Interviewer: The target is acyl-ACP thioesterase from Dethiosulfovibrio: MTMDPWLEDFRLRIYEVGPDGLATATTIMNVFQEAASHHAESLDMGYPQLSPRSIGWALTKFRLTMVRYPRYGETVTIRTWPRAGKRIFAYRDVEFSVNGERVGIGSSVWCLLDLQARKALSLAKALDGFPCRDERLFPDEIPSVPSCDGAWEWCWSATPRFSELDLNGHVNNSVYLGWAVEPLPRDYPLSRMPREILFAFKREISSDMEVFSRASRMGDNLTVHSLEDRDGGELAKVSIKWL

The starting design is a 94-residue minibinder: NEEIERFAEEIRARIRDEEQLEAVRRLLAELENARAEEIDNLVEQFLELMTKIAEPNGGGFLEFLQEFEDFTVSQDDEQFIEFMKSFLRRILRR

In silico complex, binder last:
């Protein structure tokens, strides 16, 4: 038996668009994470149910394909559902629509963590059932993020701001995407649309950690990005195929 | 696979004492006779041991989980048991 998808509308606010009046990829990711959080809560496996047990969801991979980015004043309809889990991994798909027309789709991989023991939990053992839907938006699994094949062209660095921390005291996942694109020359993202984004989250970023963002072109309309700690350890990897 | 070799080498380099090495040996021995119905418990034990070796000071846990998913998402339970055995054998090599 397959569950119904979660449906939720998000009217874009003035601070959720960039200088061109369009929702940013960060906004798309935030809207998805909010809807996913609400759906998990409705299934008794969201933050309010898990946090007293010191259990939390961690996003490990994210894939986004956009046809267009919504404009300020438009309402984005989210349609999202969990797919069948496998061992410790949970999967979630998402569709973004405006006025009944699809504007993008995404897929994500999550793990359930015991935050005190710092270990991944089997879904079957930690949850009382795991409702899911058979529908898949992508025919294949999320690909690995490609590595840079040469020297990095652009670099940037920052320390997290207080406003960038989430309910768990860690940097919000969508902030990683913003940091990943910061090294790019300003006119690069303004003249192009992110068509496909691949995200791999490798380590959580604490409030006192300096982050080094590196980016480079890799072939036609592809950029690869690495967020690194001071010692060069990878915190996240991103690739963006632009149009 | 070159990435699997790299991860096994990283784990081996972080083994701090004979107790951790012996824990790897014990888990491998347990996996030699494992059955498919035991898979959830064995996966938890495998990941717990790898995590304890990899990040005694924190960090790297999500990285290991992400890389692990990349290699195992399409494997059935028997293939996955063989993967875990192969990975532990690589750690013990040398």
């Amino acid at each position: 038996m397959t569950m119904d998808p979660w449906l939720e509308d998000f009217r874009l606010r003035i601070y959720e668009v960039g200088p061109d009046g369009l929702a940013t990829a960060t906004t798309i990711m935030n809207v998805f994470q909010e809807a996913a959080s609400h759906h998990a809560e409705s299934l008794d496996m969201g933050y309010p149910q898990l946090s007293p047990r010191s259990i939390g969801w961690a996003l490990t991979k994210f894939r986004l394909t956009m046809v267009r980015y919504p404009r300020y004043g438009e309402t984005v309809t989210i349609r999202t559902w969990p797919r069948a889990g496998k061992r410790i991994f949970a999967y979630r798909d998402v569709e973004f629509s405006v006025n009944g027309e699809r504007v993008g789709i995404g897929s994500s991989v999550w793990c359930l963590l015991d935050l005190q023991a710092r270990k991944a939990l089997s879904l079957a053992k930690a949850l009382d059932g795991f409702p899911c839907r058979d529908e898949r938006l992508f025919p294949d699994e999320i690909p690995s993020v490609p590595s840079c094949d040469g020297a990095w062209e652009w670099c940037w660095s920052a320390t997290p701001r207080f406003s960038e921390l989430d309910l768990n005291g860690h940097v919000n996942n969508s902030v990683y995407l913003g940091w990943a694109v910061e090294p790019l020359p300003r006119d690069y993202p303004l003249s192009r649309m992110p068509r496909e984004i691949l995200f791999a989250f490798k380590r959580e970023i604490s409030s006192d950690m300096e982050v080094f963002s590196r980016a480079s072109r890799m072939g036609d309309n592809l950029t690869v990005h690495s967020l690194e700690d001071r010692d060069g350890g990878e915190l996240a990897k991103v690739s963006i195929k632009w149009l | 696979n070159e990435e699997i070799e790299r991860f096994a080498e990283e784990i081996r380099a972080r083994i701090r004492d004979e107790e951790q090495l012996e824990a790897v040996r014990r888990l491998l021995a347990e996996l030699e006779n494992a059955r498919a119905e035991e898979i959830d418990n064995l996966v938890e034990q495998f990941l717990e041991l790898m995590t304890k070796i990899a990040e005694p000071n924190g960090g790297g846990f999500l990285e290991f989980l992400q890389e692990f998913e990349d290699f195992t998402v399409s494997q059935d339970d028997e293939q996955f048991i063989e993967f875990m055995k192969s990975f532990l054998r690589r750690i013990l090599r040398r």

Designer: All structures and effects on binding here are computed, not measured.

Interviewer: What is the expected effect of L62Q, E63R and E67A on binding?

Designer: Essentially none is expected. Arg63 removes a likely repulsion from target Glu234, but Gln62 loses a backbone hydrogen bond to target Lys202, and Ala67 loses a salt bridge to it. Binder Glu3 pairs with that lysine instead, so gains and losses may cancel. The starting design remains the template, the best design so far.

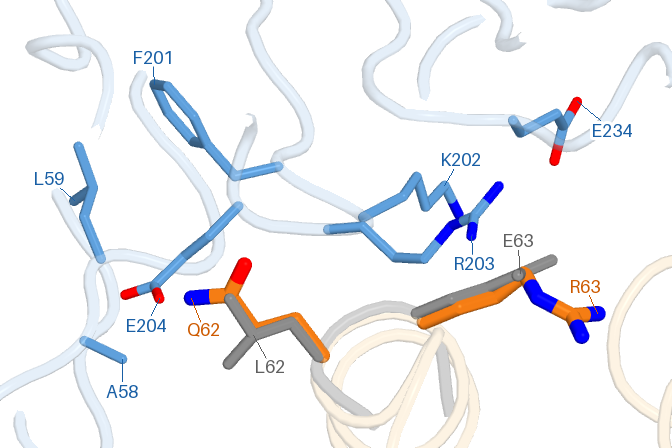
L62Q and E63R near target Lys202 and Glu234, with old side chains gray, new ones orange and target residues blue. In every panel, a dashed line is a polar contact in that particular model; a bond that most other predictions lack is treated as absent in the text.

Interviewer: Do E63N and E69H weaken or strengthen the association?

Designer: They are predicted to strengthen it, and this mutant becomes the template. The old glutamates sat near target Glu234 and Glu141, so relief of repulsion may explain the gain. Asn63 adds a hydrogen bond to target Lys202. His69, in helix 4, gives up a salt bridge to target Lys61 but packs against the target's Phe89, Tyr91 and Val109. Neither substitution can be credited alone.

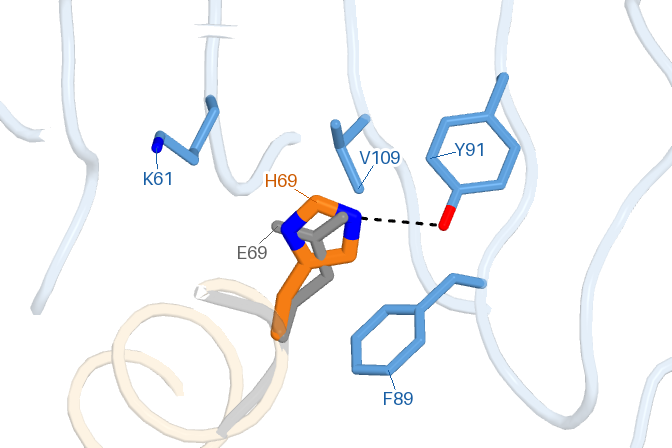
E69H among target Lys61, Phe89, Tyr91 and Val109.

Interviewer: Rate E44T, F61N and Q75E: helpful, harmful or neutral?

Designer: Very harmful, by prediction. In the template, Glu44 bonds to target Ser122 and Lys125, Phe61 lies against target Leu113 and nearby strand residues, and the backbone of Gln75 bonds to target Lys86 and Arg87. The mutant cannot be placed reliably, so lost charge pairing and packing are only plausible causes.

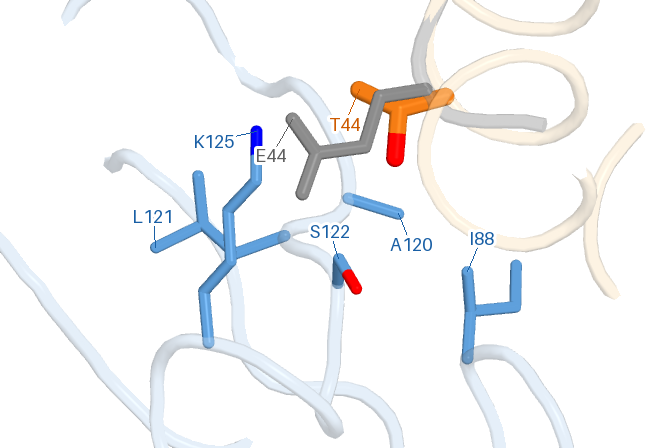
E44T beside target Leu121, Ser122 and Lys125.

Interviewer: Is Q66E worth making?

Designer: Not for binding; little change is expected. Glu66 forms salt bridges with target Lys61 and Lys202, while binder Phe61 and Leu62 each lose some packing. Surface salt bridges often barely repay the cost of shedding water, which may apply here. The template stays.

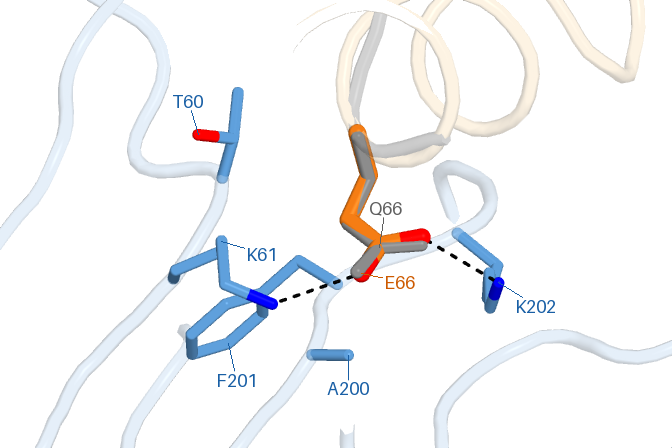
Q66E near target Lys61, Ala200 and Lys202.

Interviewer: Explain what L65N, D70G and D76S do to binding.

Designer: They impair predicted binding and leave the binder's placement uncertain. Leu65 lay against target Cys111 and Ala120, Asp70 bonded to target Lys61 and Ser144, and the backbone of Asp76 held target Arg87. Asparagine may suit that nonpolar patch poorly, and glycine could loosen helix 4 as well as removing a charge.

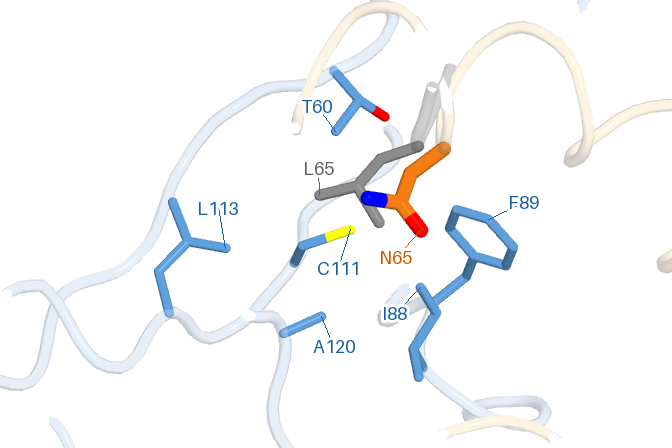
L65N near target Cys111, Leu113 and Ala120.

Interviewer: What should we expect from E55Q, F61Y and L65R?

Designer: Greatly diminished binding is expected, and no dependable complex emerges. Gln55 lacks the charge that paired with target Arg118, Tyr61 adds a hydroxyl to a packed ring, and Arg65 puts a charge where leucine met target Cys111 and Ala120. Any of these could contribute.

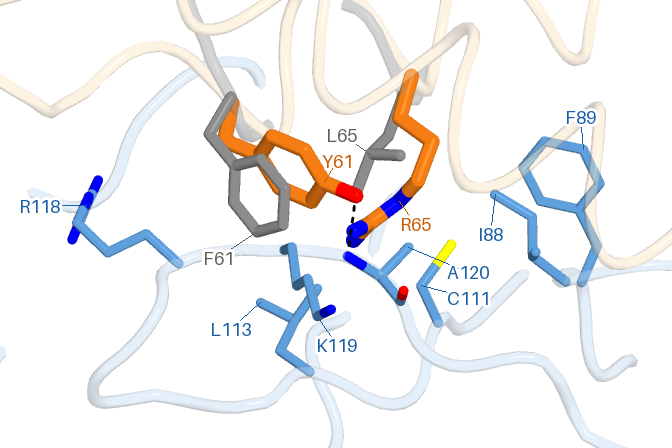
L65R and F61Y near target Cys111, Leu113, Arg118 and Ala120.

Interviewer: Does the mutant with L65D, H69N and F80Q bind more weakly or more strongly?

Designer: More weakly, the prediction says. Asp65 leaves target Cys111 and Ala120 for Ile88. Asn69 keeps the hydrogen bond to target Tyr91 but packs less widely, and Gln80 swaps packing for a hydrogen bond with target Arg87. Binder Asp40 and Glu44 also lose contacts around target Ser122. Reduced nonpolar contact is a likely cost.

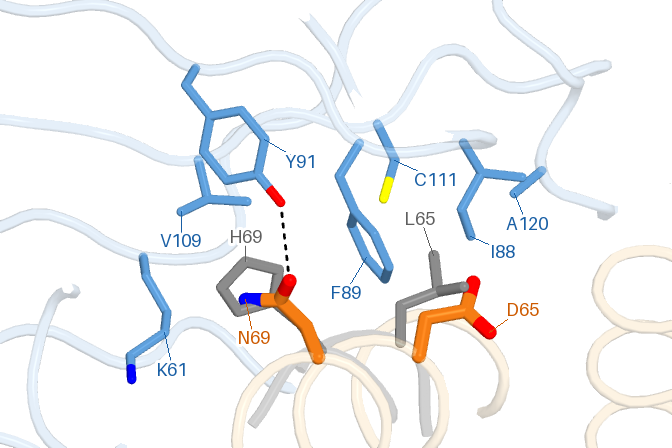
H69N and L65D among target Ile88, Phe89, Tyr91 and Cys111.

Interviewer: Do E44W, H69Y and F80W help, hurt or do neither?

Designer: They are predicted to hurt badly. Trp44 cannot keep the salt bridge to target Lys125, and the larger rings at binder positions 69 and 80 may crowd the surface around target Tyr91 and Arg87. Without a trustworthy arrangement of the two proteins, that remains conjecture.

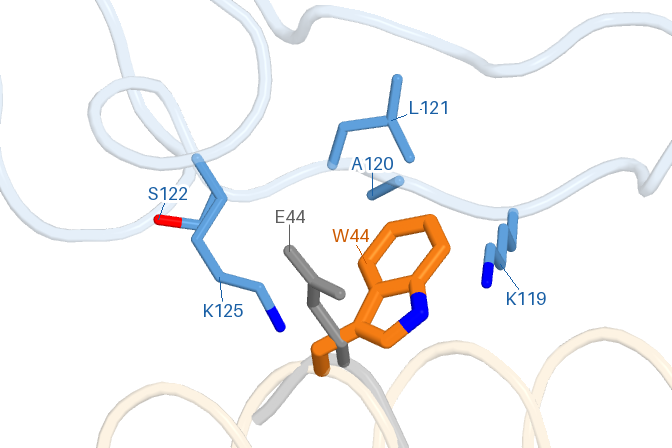
E44W, with the mutant laid onto the template's pose, near target Leu121, Ser122 and Lys125.

Interviewer: How about N41D, L47M and Q66E? Worth it?

Designer: Probably, yes. A gain is predicted, and all three enter the template. In helix 3, Asp41 turns a hydrogen bond with target Lys125 into a salt bridge, while Met47 keeps the contact with target Ile88, now joined by binder Val43. Glu66 again bridges target Lys61 and Lys202. Since Q66E alone was neutral, the gain presumably needs at least one of the other substitutions.

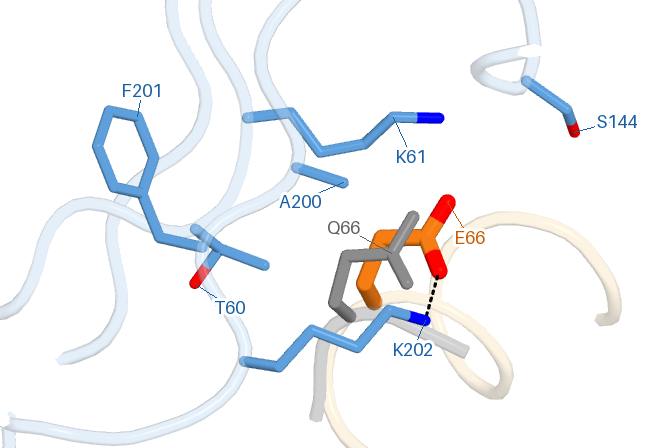
Q66E beside target Thr60, Lys61, Ala200 and Lys202.

Interviewer: What do F68Y, D70E and D77T do?

Designer: They severely impair modelled binding, and the binder shifts on the target. Glu70 loses aspartate's bonds to target Lys61 and Ser144, and Thr77 only grazes target Arg87, where there was a salt bridge. Tyr68 finds no lasting partner, though phenylalanine only brushed target Phe89. Losing the charged anchors may be what lets the binder slide.

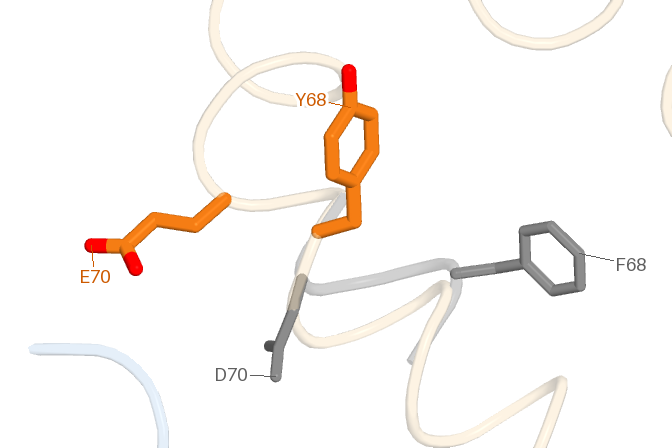
D70E and F68Y, with the old binder laid onto the new pose and no target residue close enough to draw.

Interviewer: In short, what is the expected effect of H69F with D70E?

Designer: Much weaker binding is expected. Phe69 still packs against the target but cannot hydrogen-bond to its Tyr91 as histidine did. Glu70 reaches target Ser144 yet loses the salt bridge to target Lys61. Both mutants carrying D70E lose that bridge, which suggests that length matters here as well as charge.

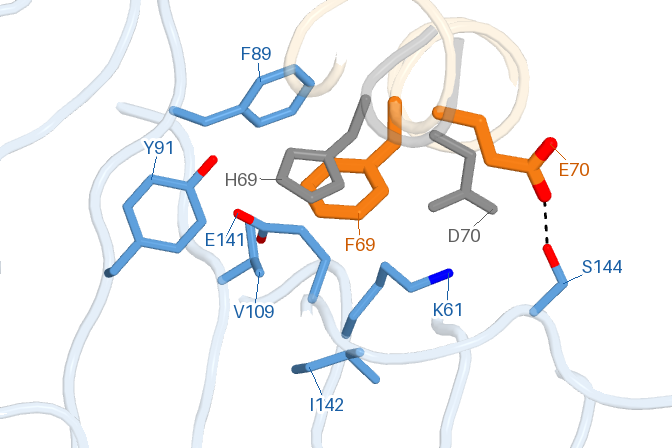
H69F and D70E near target Lys61, Tyr91 and Ser144.

Interviewer: Does V43I weaken or strengthen the association?

Designer: It weakens the computed association. Valine in helix 3 rested against target Ile88, whereas isoleucine meets target Arg87, and binder Ile39 loses its own contact with that arginine. As this is a lone substitution, the site seems sensitive to a single extra carbon.

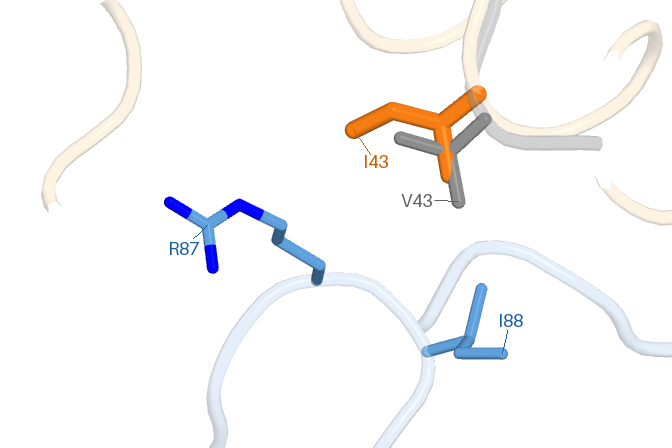
V43I beside target Arg87 and Ile88.

Interviewer: How would you rate F80V?

Designer: It helps, by prediction, and is carried forward. Valine in helix 5 touches target Arg87 just as phenylalanine did, so the ring appears unnecessary. The contacts do not explain the gain, since binder Asp40 and Met47 actually lose some packing.

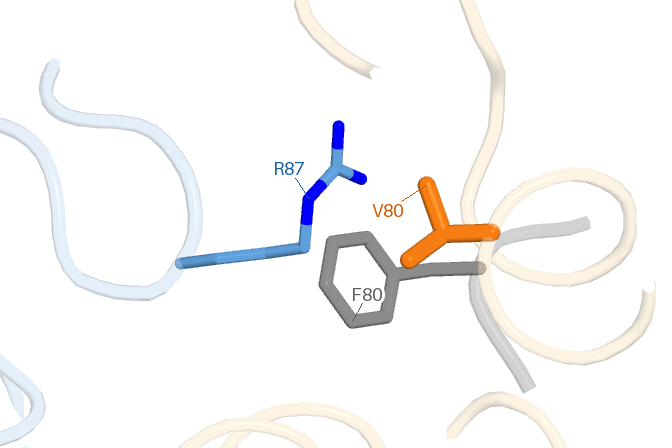
F80V next to target Arg87.

Interviewer: Would F61S, S74Y and Q75L be worthwhile?

Designer: Probably; binding is predicted to rise, making this the new template. All three lie in loops. Ser61 trades packing against target Leu113 and Arg118 for a hydrogen bond to target Glu204. Tyr74 rests against target Glu141 and bonds to its backbone, where serine hardly reached. Leu75 keeps a backbone bond to target Arg87 but loses the one to Lys86. The individual contributions cannot be separated.

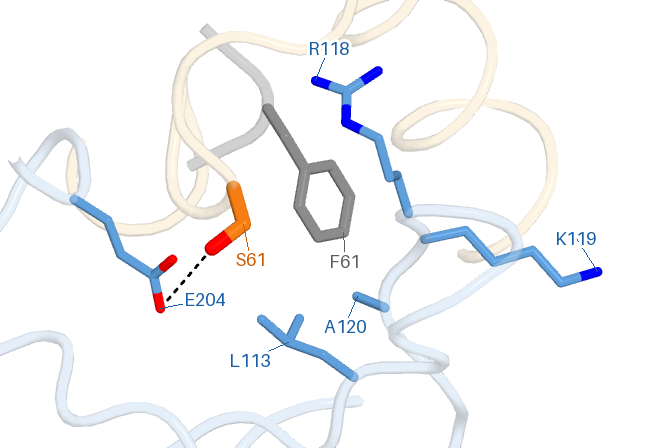
F61S near target Leu113, Arg118 and Glu204.

Interviewer: Explain the effect of L65Y and D77K.

Designer: They impair predicted binding. Tyr65 touches more of the target, adding Leu113 and Ala120 to Cys111, but Lys77 forfeits the salt bridge with target Arg87. Binder Ser61 and Leu75 also lose hydrogen bonds. The charge reversal, the bulkier ring or both may be responsible.

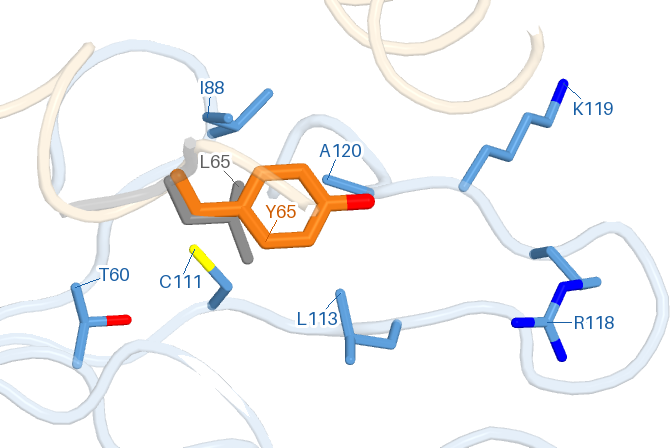
L65Y among target Cys111, Leu113 and Ala120.

Interviewer: What is expected of I39K, D40E and L65V?

Designer: They are expected to diminish binding. Lys39 loses isoleucine's contact with target Arg87, possibly through repulsion. Glu40 still meets target Ser122, and Val65 touches target Phe89 as well as Cys111, so neither shows an obvious defect. Binder Ser61 again loses its bond to target Glu204.

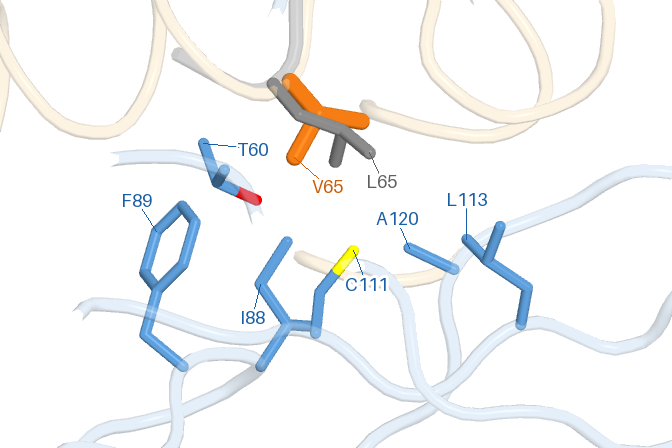
L65V near target Phe89 and Cys111.

Interviewer: Do G60S and S61F weaken or strengthen the association?

Designer: Neither, according to the prediction, so the template stands. Ser60 gains contact with target Arg203, while Phe61 exchanges the hydrogen bond to target Glu204 for packing against target Arg118. That restoring phenylalanine changes so little hints that the earlier gain owed more to binder positions 74 and 75, although G60S clouds the comparison.

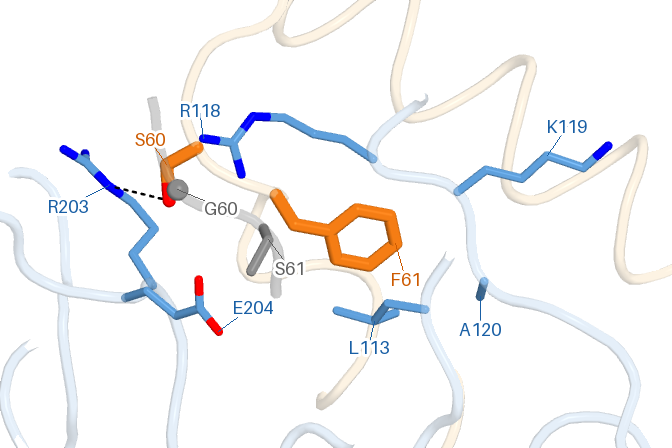
S61F and G60S near target Arg118, Arg203 and Glu204.

Interviewer: Which design comes out best overall?

Designer: The one carrying N41D, L47M, F61S, E63N, Q66E, E69H, S74Y, Q75L and F80V. It is predicted to bind far better than the starting design, with a confidently modelled interface: NEEIERFAEEIRARIRDEEQLEAVRRLLAELENARAEEIDDLVEQFMELMTKIAEPNGGGSLNFLEEFHDFTVYLDDEQVIEFMKSFLRRILRR

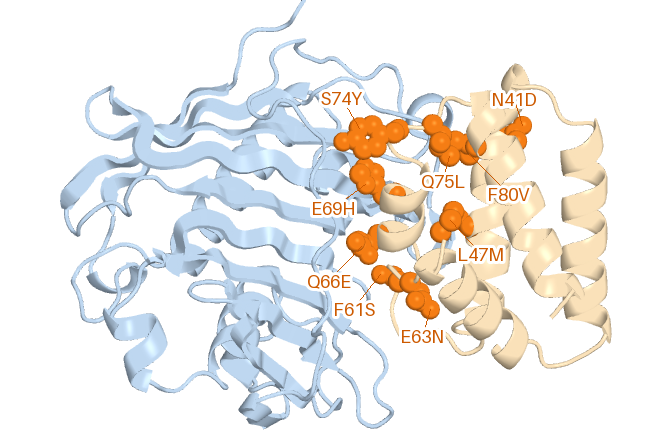
The whole final complex, with the target pale blue, the binder pale orange and side chains that differ from the start as orange spheres.

Interviewer: What does this target want from a binder?

Designer: The predictions favor acidic side chains facing its basic ones: binder Asp41 and Glu44 at target Lys125, binder Glu55 at target Arg118, binder Glu66 and Asp70 at target Lys61, and binder Asp77 at target Arg87. Near target Glu234 and Glu141, they favor replacing the binder's acids with Asn63 and His69, the histidine both packing and hydrogen-bonding to target Tyr91.

For nonpolar contact, they favor modest aliphatic side chains on the binder: Ile39, Val43, Leu65 and Val80. The binder's loops supply backbone hydrogen bonds to target Lys86, Arg87 and Lys202, and set Tyr74 against target Glu141, while binder position 61 can take serine or phenylalanine.

They argue against enlarging binder Val43 to isoleucine. Every mutant that replaces binder Glu44, Leu65, Asp70 or Asp77, or swaps out His69, also fares worse, so those are best kept, though each of those substitutions came alongside others.